# Mutating a nanobody against an Atopococcus tabaci post-transcriptional regulator

The surface this nanobody covered, on a post-transcriptional regulator from Atopococcus tabaci, was a patch of helices and neighboring loops where acidic side chains and lysines lay beside aromatic rings. All structures were computed, and binding changes were judged by how a prediction model rated the interface, with no lab measurements.

Target sequence: MTVPLDRDYPMYQDWLKLKASEFTRLGYAKINEKDLWEYLFTYRWKKGRPKRYHQAVKEIMRITVNDYFNFETIKAQVYDVKPMNELDLEGLI

Starting nanobody: QVQLVESGGGLVQAGDSLRLACAASGITLDDYSVGWFRQAPGKEREYIARITRVMGNTYYADSVKGRYTISRDNAKNTAYLQMNSLKPEDTANYYCAASEWSVWGSSPSAYNYWGQGTQVTVSS

Numbering runs sequentially along each chain and follows no antibody scheme. Each trial was made on the baseline, meaning the best design up to that point, and compared with it.

## Trial 1: R53Y and S109I

R53Y in CDR2 with S109I in CDR3 ranked far worse. The binder's Arg53 had formed a salt bridge with target Asp35 and hydrogen bonds with target Lys30, while its Ser109 hydrogen-bonded to target Asp88. The variant could not be placed reliably. Tyrosine lacks arginine's charge, which may have contributed.

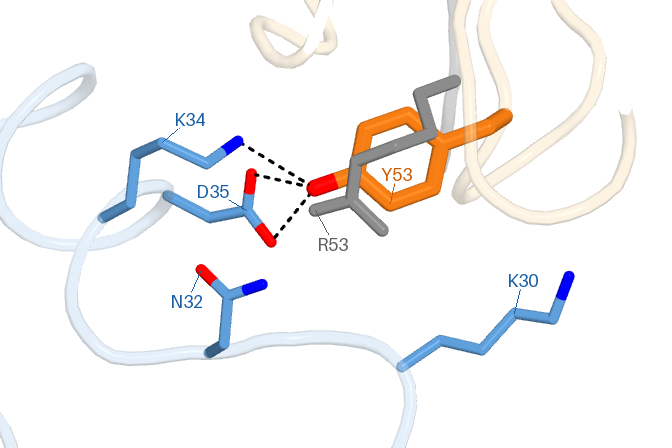
R53Y near target Lys30 and Asp35, with the old side chain gray, the new one orange and target residues blue. Each close-up shows one of several predicted models, with close polar atoms joined by dashes; the description keeps to bonds found in a majority of the models.

## Trial 2: W101G and W104Y

Predicted binding was weaker with W101G and W104Y. In CDR3, Trp101 had rested against target Val3 and Glu38, and Trp104 against target Tyr79 and Asp88. No dependable pose emerged, so lost packing and a more flexible loop are only possible explanations.

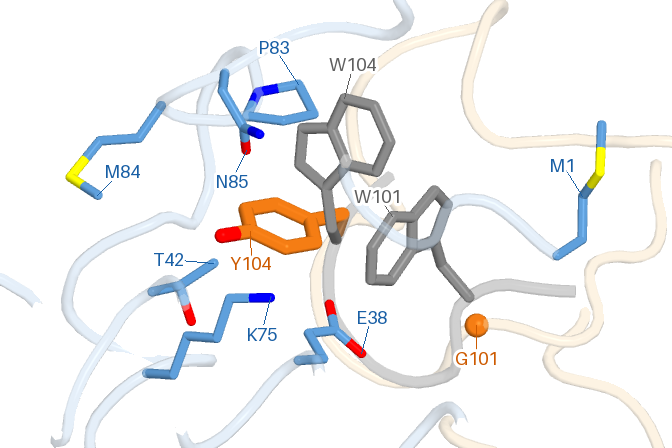
W101G and W104Y near target Glu38, Thr42 and Lys75.

## Trial 3: R50K and N57T

The calculation favored R50K with N57T, and both CDR2 mutations entered the baseline. Binder Asn57 had only grazed the target, whereas Thr57 packed against target Glu72 and hydrogen-bonded to it. That gain may have offset several losses, including the contacts that binder Arg50 and Tyr47 had made with target Asp80.

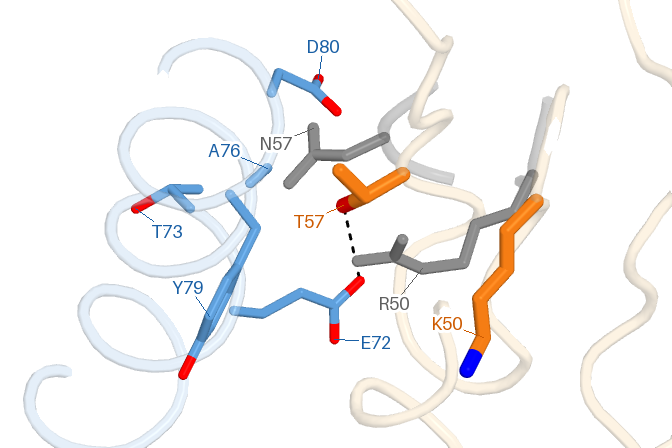
R50K and N57T near target Glu72, Ala76 and Asp80.

## Trial 4: M55N and E100Q

M55N with E100Q was far inferior by the score. Binder Met55 had lain against target Phe69 and Glu72, and binder Glu100 had reached target Thr2 and Val3. The new pose was uncertain, but a short, polar asparagine would plausibly cover a phenyl ring less well than methionine.

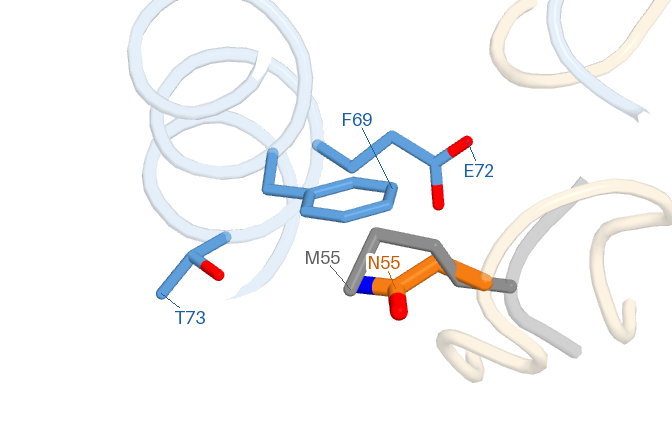
M55N beside target Phe69, Glu72 and Thr73.

## Trial 5: T52M, T58N and W101R

Together, T52M, T58N and W101R ranked better and were carried forward. The pose shifted, and binder Arg101 traded tryptophan's broad packing for salt bridges with target Asp35 and Glu38, despite approaching the like-charged target Lys75. Binder Met52 packed against target Glu72 and Ala76 but lacked threonine's hydrogen bond, and binder Asn58 made no lasting contact. Binder Thr57 let go of target Glu72. The new charge pairs may have helped, though no mutation was tested alone.

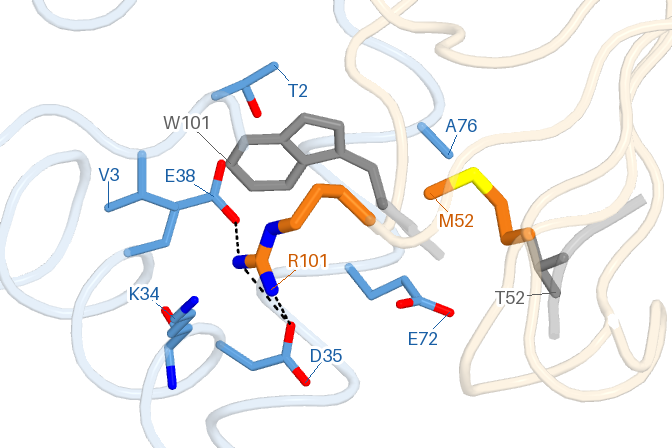
W101R and T52M near target Asp35, Glu38 and Glu72, with the old binder laid onto the new pose.

## Trial 6: D30G and V103A

D30G with V103A was strongly disfavored by the calculation. In CDR1, Gly30 kept a backbone hydrogen bond to target Lys30 but lost aspartate's salt bridge. Binder Val103 had only brushed target Lys75 and Ala76, so the missing charge pair was the more visible change, although binder Val54 and Ser102 also lost packing.

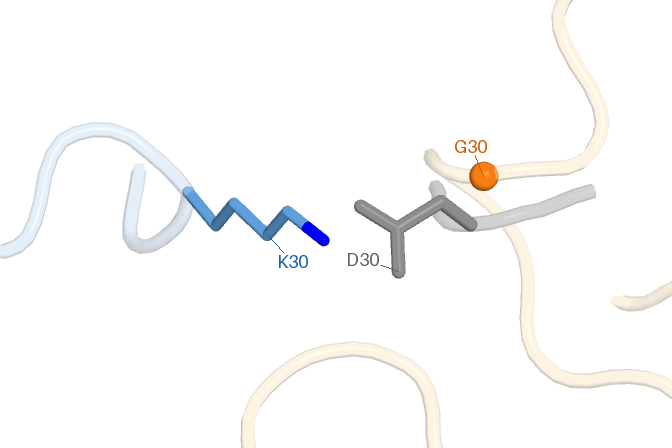
D30G beside target Lys30.

## Trial 7: Y59F and S109F

Y59F and S109F gave weaker predicted binding. The ring at binder position 59 lay against target Ala76 and Gln77 with or without its hydroxyl, and binder position 109 had no stable contact in either design. The contacts did not explain the decline.

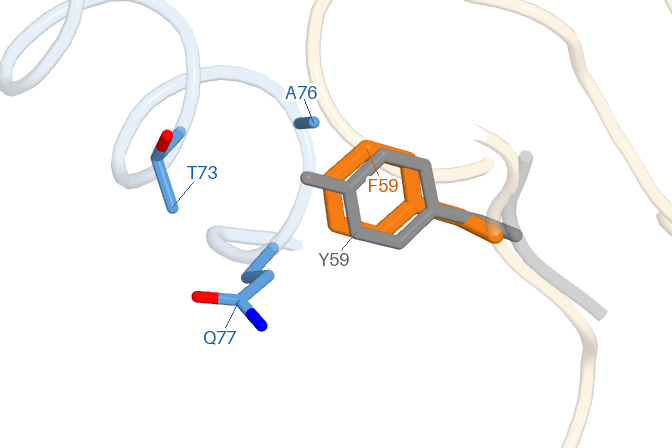
Y59F beside target Thr73, Ala76 and Gln77.

## Trial 8: R53Q and Y59F

Pairing R53Q with Y59F ranked far worse. No reliable pose was found. Glutamine can donate hydrogen bonds but cannot reproduce the salt bridge from binder Arg53 to target Asp35. Since Y59F had accompanied a smaller drop in trial 7, losing arginine probably mattered.

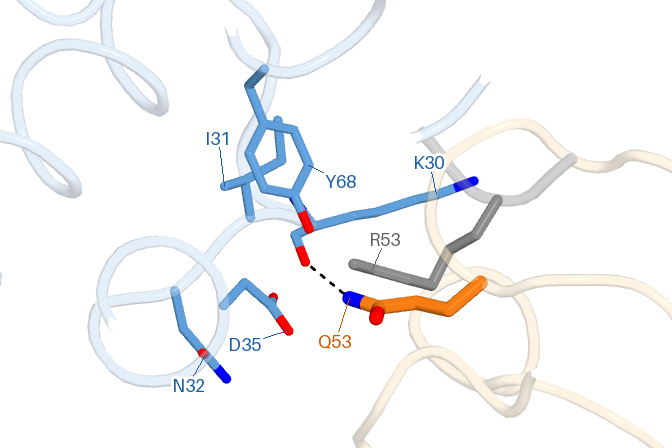
R53Q near target Lys30, Asp35 and Tyr68.

## Trial 9: M52T and G105T

M52T, a reversion, together with G105T was computed to be favorable and became the baseline. Binder Thr52 regained its hydrogen bond to target Glu72, while binder Thr105 lost glycine's backbone bond to target Lys75. In the shifted pose, binder Asp31 paired with target Lys30, and binder Val103 settled against target Glu38 and Phe71. The benefit may have come from this wider rearrangement.

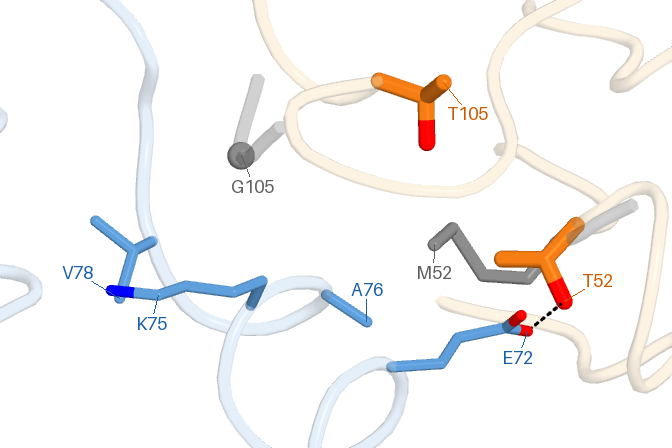
M52T and G105T near target Glu72, Lys75 and Ala76.

## Trial 10: S107M and S109Y

S107M with S109Y left the ranking essentially unchanged, and neither was kept. Binder Met107 only skimmed the target, as serine had. Binder Tyr109 reached target Leu89 and binder Trp104 gained target Met84, but the extra packing brought no computed advantage.

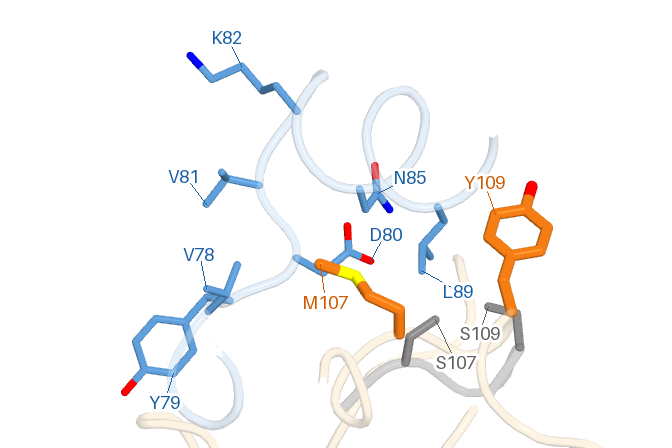
S107M and S109Y near target Asp80, Val81 and Leu89.

## Trial 11: D31N and V54D

Predicted binding was much weaker with D31N and V54D. Binder Asp31 had paired with target Lys30, and binder Val54 had nestled against target Ile31 and Tyr68. The variant's placement was uncertain, but removing a salt bridge and putting a carboxylate on a hydrophobic patch could both be costly.

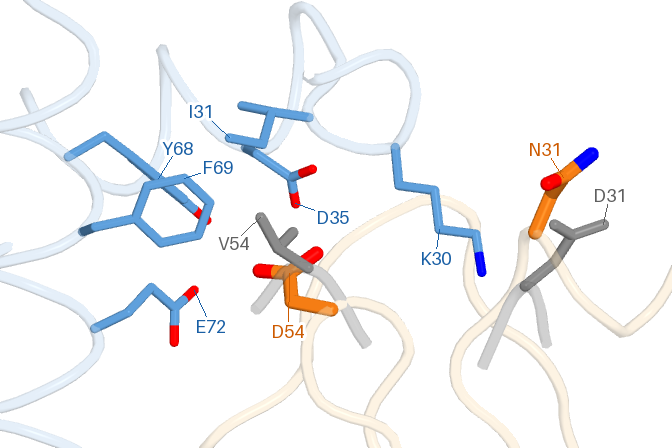
D31N and V54D near target Lys30, Ile31 and Tyr68.

## Trial 12: D31F and V54F

D31F with V54F ranked far below the baseline. Again there was no trustworthy pose. Phenylalanine kept binder position 54 hydrophobic but may have been too bulky beside target Ile31 and Tyr68. The simultaneous loss of charge at binder position 31 clouded that reading.

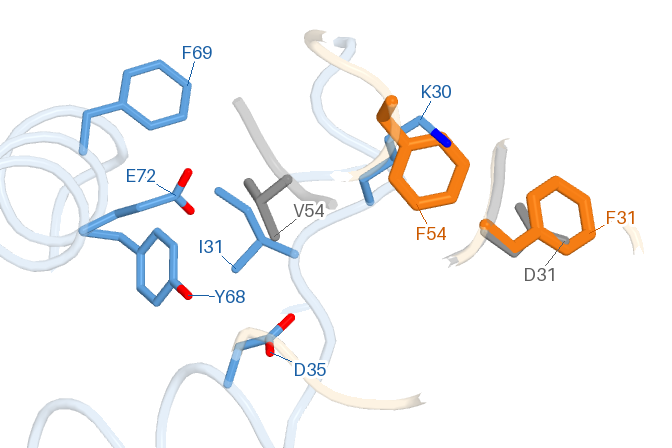
D31F and V54F near target Lys30, Ile31 and Tyr68, with the variant laid onto the earlier design's pose.

## Trial 13: V54L and S106L

The calculation heavily disfavored V54L with S106L. Binder Ser106 had sat against target Tyr79, and the variant could not be positioned with confidence. Together with the aspartate and phenylalanine results, this suggested that binder position 54 suited valine's compact, nonpolar shape, though a second mutation was present each time.

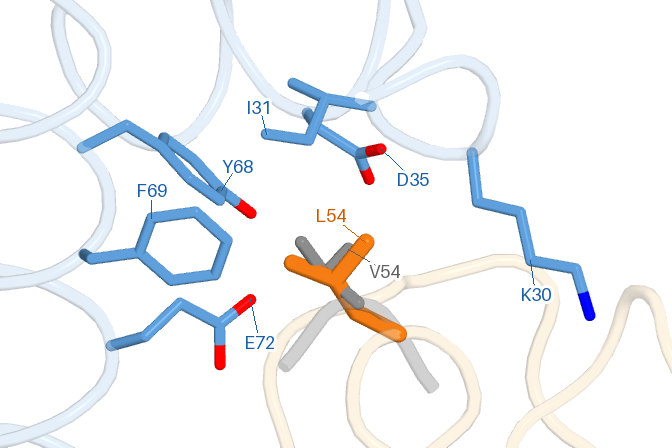
V54L near target Ile31, Tyr68 and Phe69.

## Trial 14: R101E and V103I

R101E plus V103I was inferior by the score. Binder Arg101 had formed a salt bridge with target Glu38, and glutamate put a like charge there instead. That repulsion may have outweighed its new salt bridge with target Lys82. Binder Ile103 kept most of valine's packing but lost target Glu38.

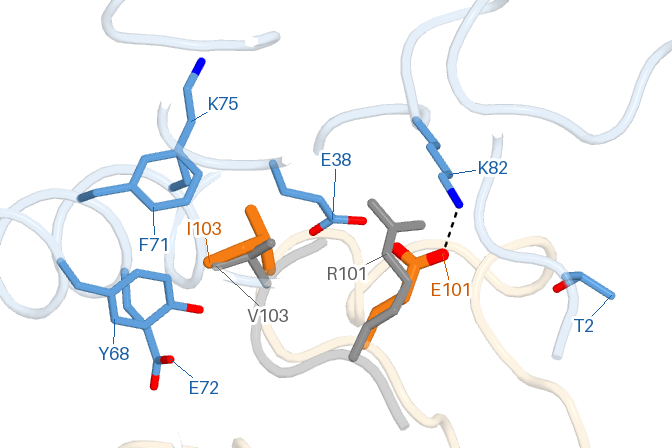
R101E and V103I near target Glu38, Phe71 and Lys82.

## Trial 15: R101L and W104F

Predicted binding was stronger with R101L and W104F, which both joined the baseline. Binder Trp104 had touched target Lys75, Val78 and Leu87. After a shift in pose, Phe104 sat among target Glu38, Thr42, Phe71, Lys75, Val81 and Pro83, and binder Ser109 hydrogen-bonded to target Asn85 and Glu86. Binder Leu101 gave up the salt bridge and made only glancing contact. The smaller ring plausibly fitted this site well, although its effect was not isolated.

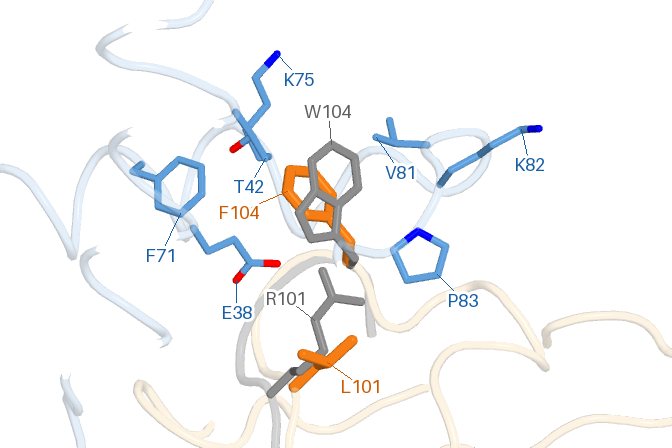
R101L and W104F near target Glu38, Phe71, Lys75 and Pro83.

## Trial 16: D30L, R53S and M55L

The combination of D30L, R53S and M55L was computed to be highly unfavorable. It removed the binder's charged partners for target Lys30 and Asp35 and reshaped the side chain covering target Phe69. Any of these could have contributed, and no credible pose remained to inspect.

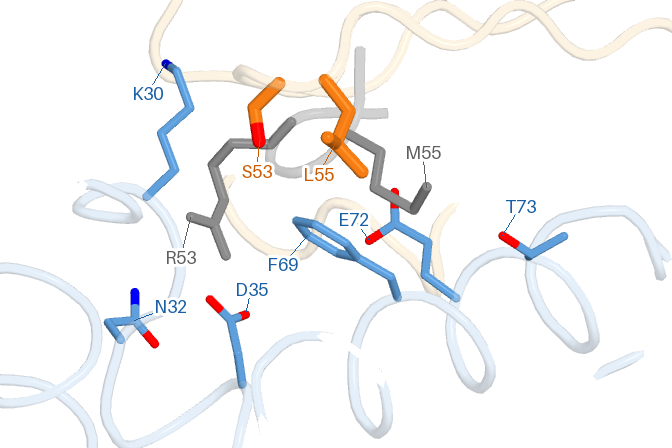
R53S and M55L near target Lys30, Asp35 and Phe69, with the variant laid onto the earlier design's pose.

## Trial 17: S102I and S109P

S102I with S109P ranked much worse. Binder Ser102 had hydrogen-bonded to target Glu72, and binder Ser109 to target Asn85 and Glu86. The pose moved, with the isoleucine against target Glu38, Phe71 and Glu72 and the proline against target Met84. This packing apparently did not make up for the lost polar contacts.

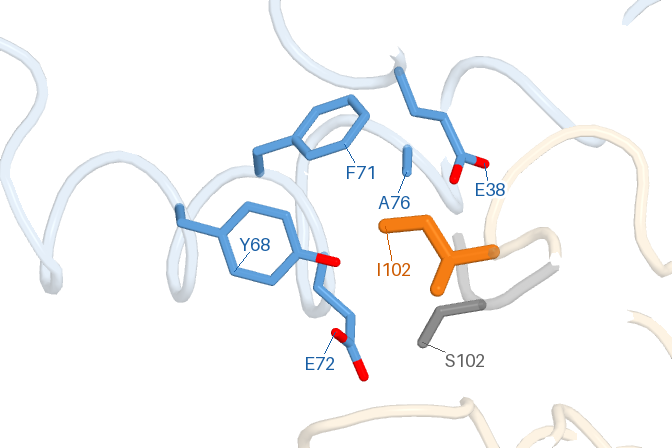
S102I near target Glu38, Phe71 and Glu72.

## Trial 18: K50F and M55K

K50F and M55K sharply weakened predicted binding. Binder Lys50 had donated a hydrogen bond to the backbone of target Ala76, which a phenyl ring cannot do. Lysine at binder position 55 also introduced charge where methionine had covered target Phe69. With the pose unresolved, both explanations remained tentative.

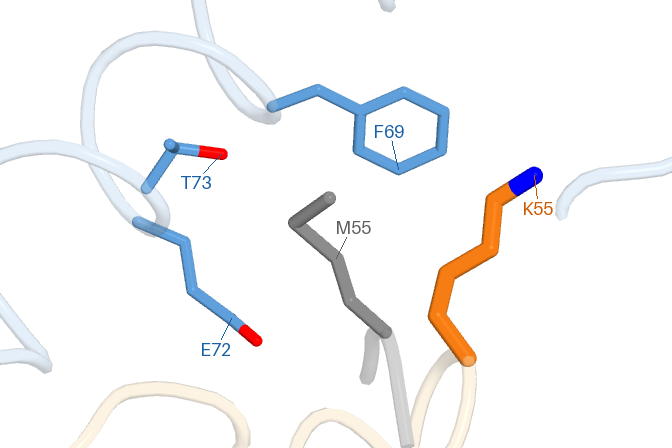
M55K beside target Phe69, Glu72 and Thr73.

## Trial 19: D31K, Y59W and V103A

By the score, D31K with Y59W and V103A was far inferior. Binder Lys31 made no persistent contact, and binder Trp59 still lay against target Ala76 and Gln77. As the pose shifted, binder Ala103 fell short of target Ala76, and binder Asp30 and Lys50 lost hydrogen bonds. The penalty may have been spread across the interface.

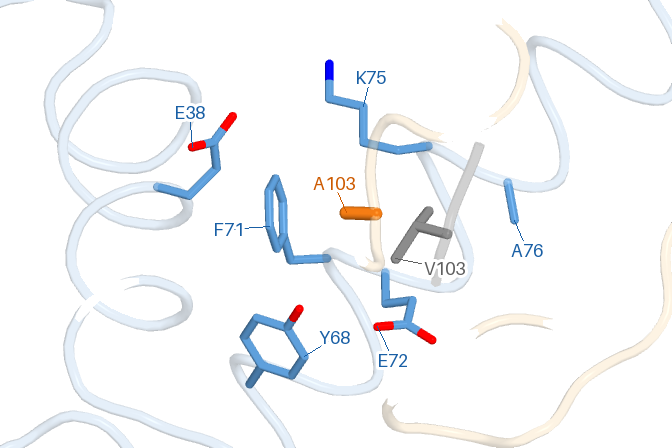
V103A near target Phe71, Glu72, Lys75 and Ala76.

## The resulting design

The best design came from trial 15 and ranked far better than the start, with a confidently predicted interface. It carried R50K, N57T, T58N, W101L, W104F and G105T.

Final sequence: QVQLVESGGGLVQAGDSLRLACAASGITLDDYSVGWFRQAPGKEREYIAKITRVMGTNYYADSVKGRYTISRDNAKNTAYLQMNSLKPEDTANYYCAASELSVFTSSPSAYNYWGQGTQVTVSS

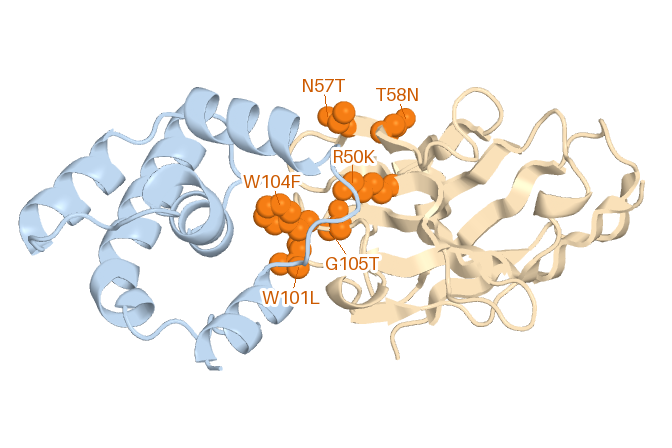
The whole final complex, with the target pale blue, the binder pale orange and side chains that differ from the start as orange spheres.

## What this target wants from a binder

Mutations always came in groups, so preferences at single positions are inferences. In CDR1 and CDR2, the predictions favored complementary charges: binder Asp30 facing target Lys30, and binder Arg53 facing target Asp35. Beside these they favored a compact, nonpolar Val54 on target Ile31 and Tyr68, and a flexible Met55 on target Phe69. The binder's Lys50 and Tyr59 supplied a hydrogen bond and a ring at target Ala76.

Small hydroxyl side chains suited the target's glutamates, with binder Thr52 and Ser102 at target Glu72 and binder Ser109 at target Glu86. In CDR3, the favored hydrophobic core was Val103 and Phe104, set against target Phe71 and Lys75. Binder position 101 was more adaptable, since arginine and leucine each appeared in an improved design.

The predictions disfavored designs that removed the charge from binder Asp30 or Arg53, replaced its Val54 or Met55, resized its Val103, made both Ser102 and Ser109 nonpolar, or brought an acid close to target Glu38.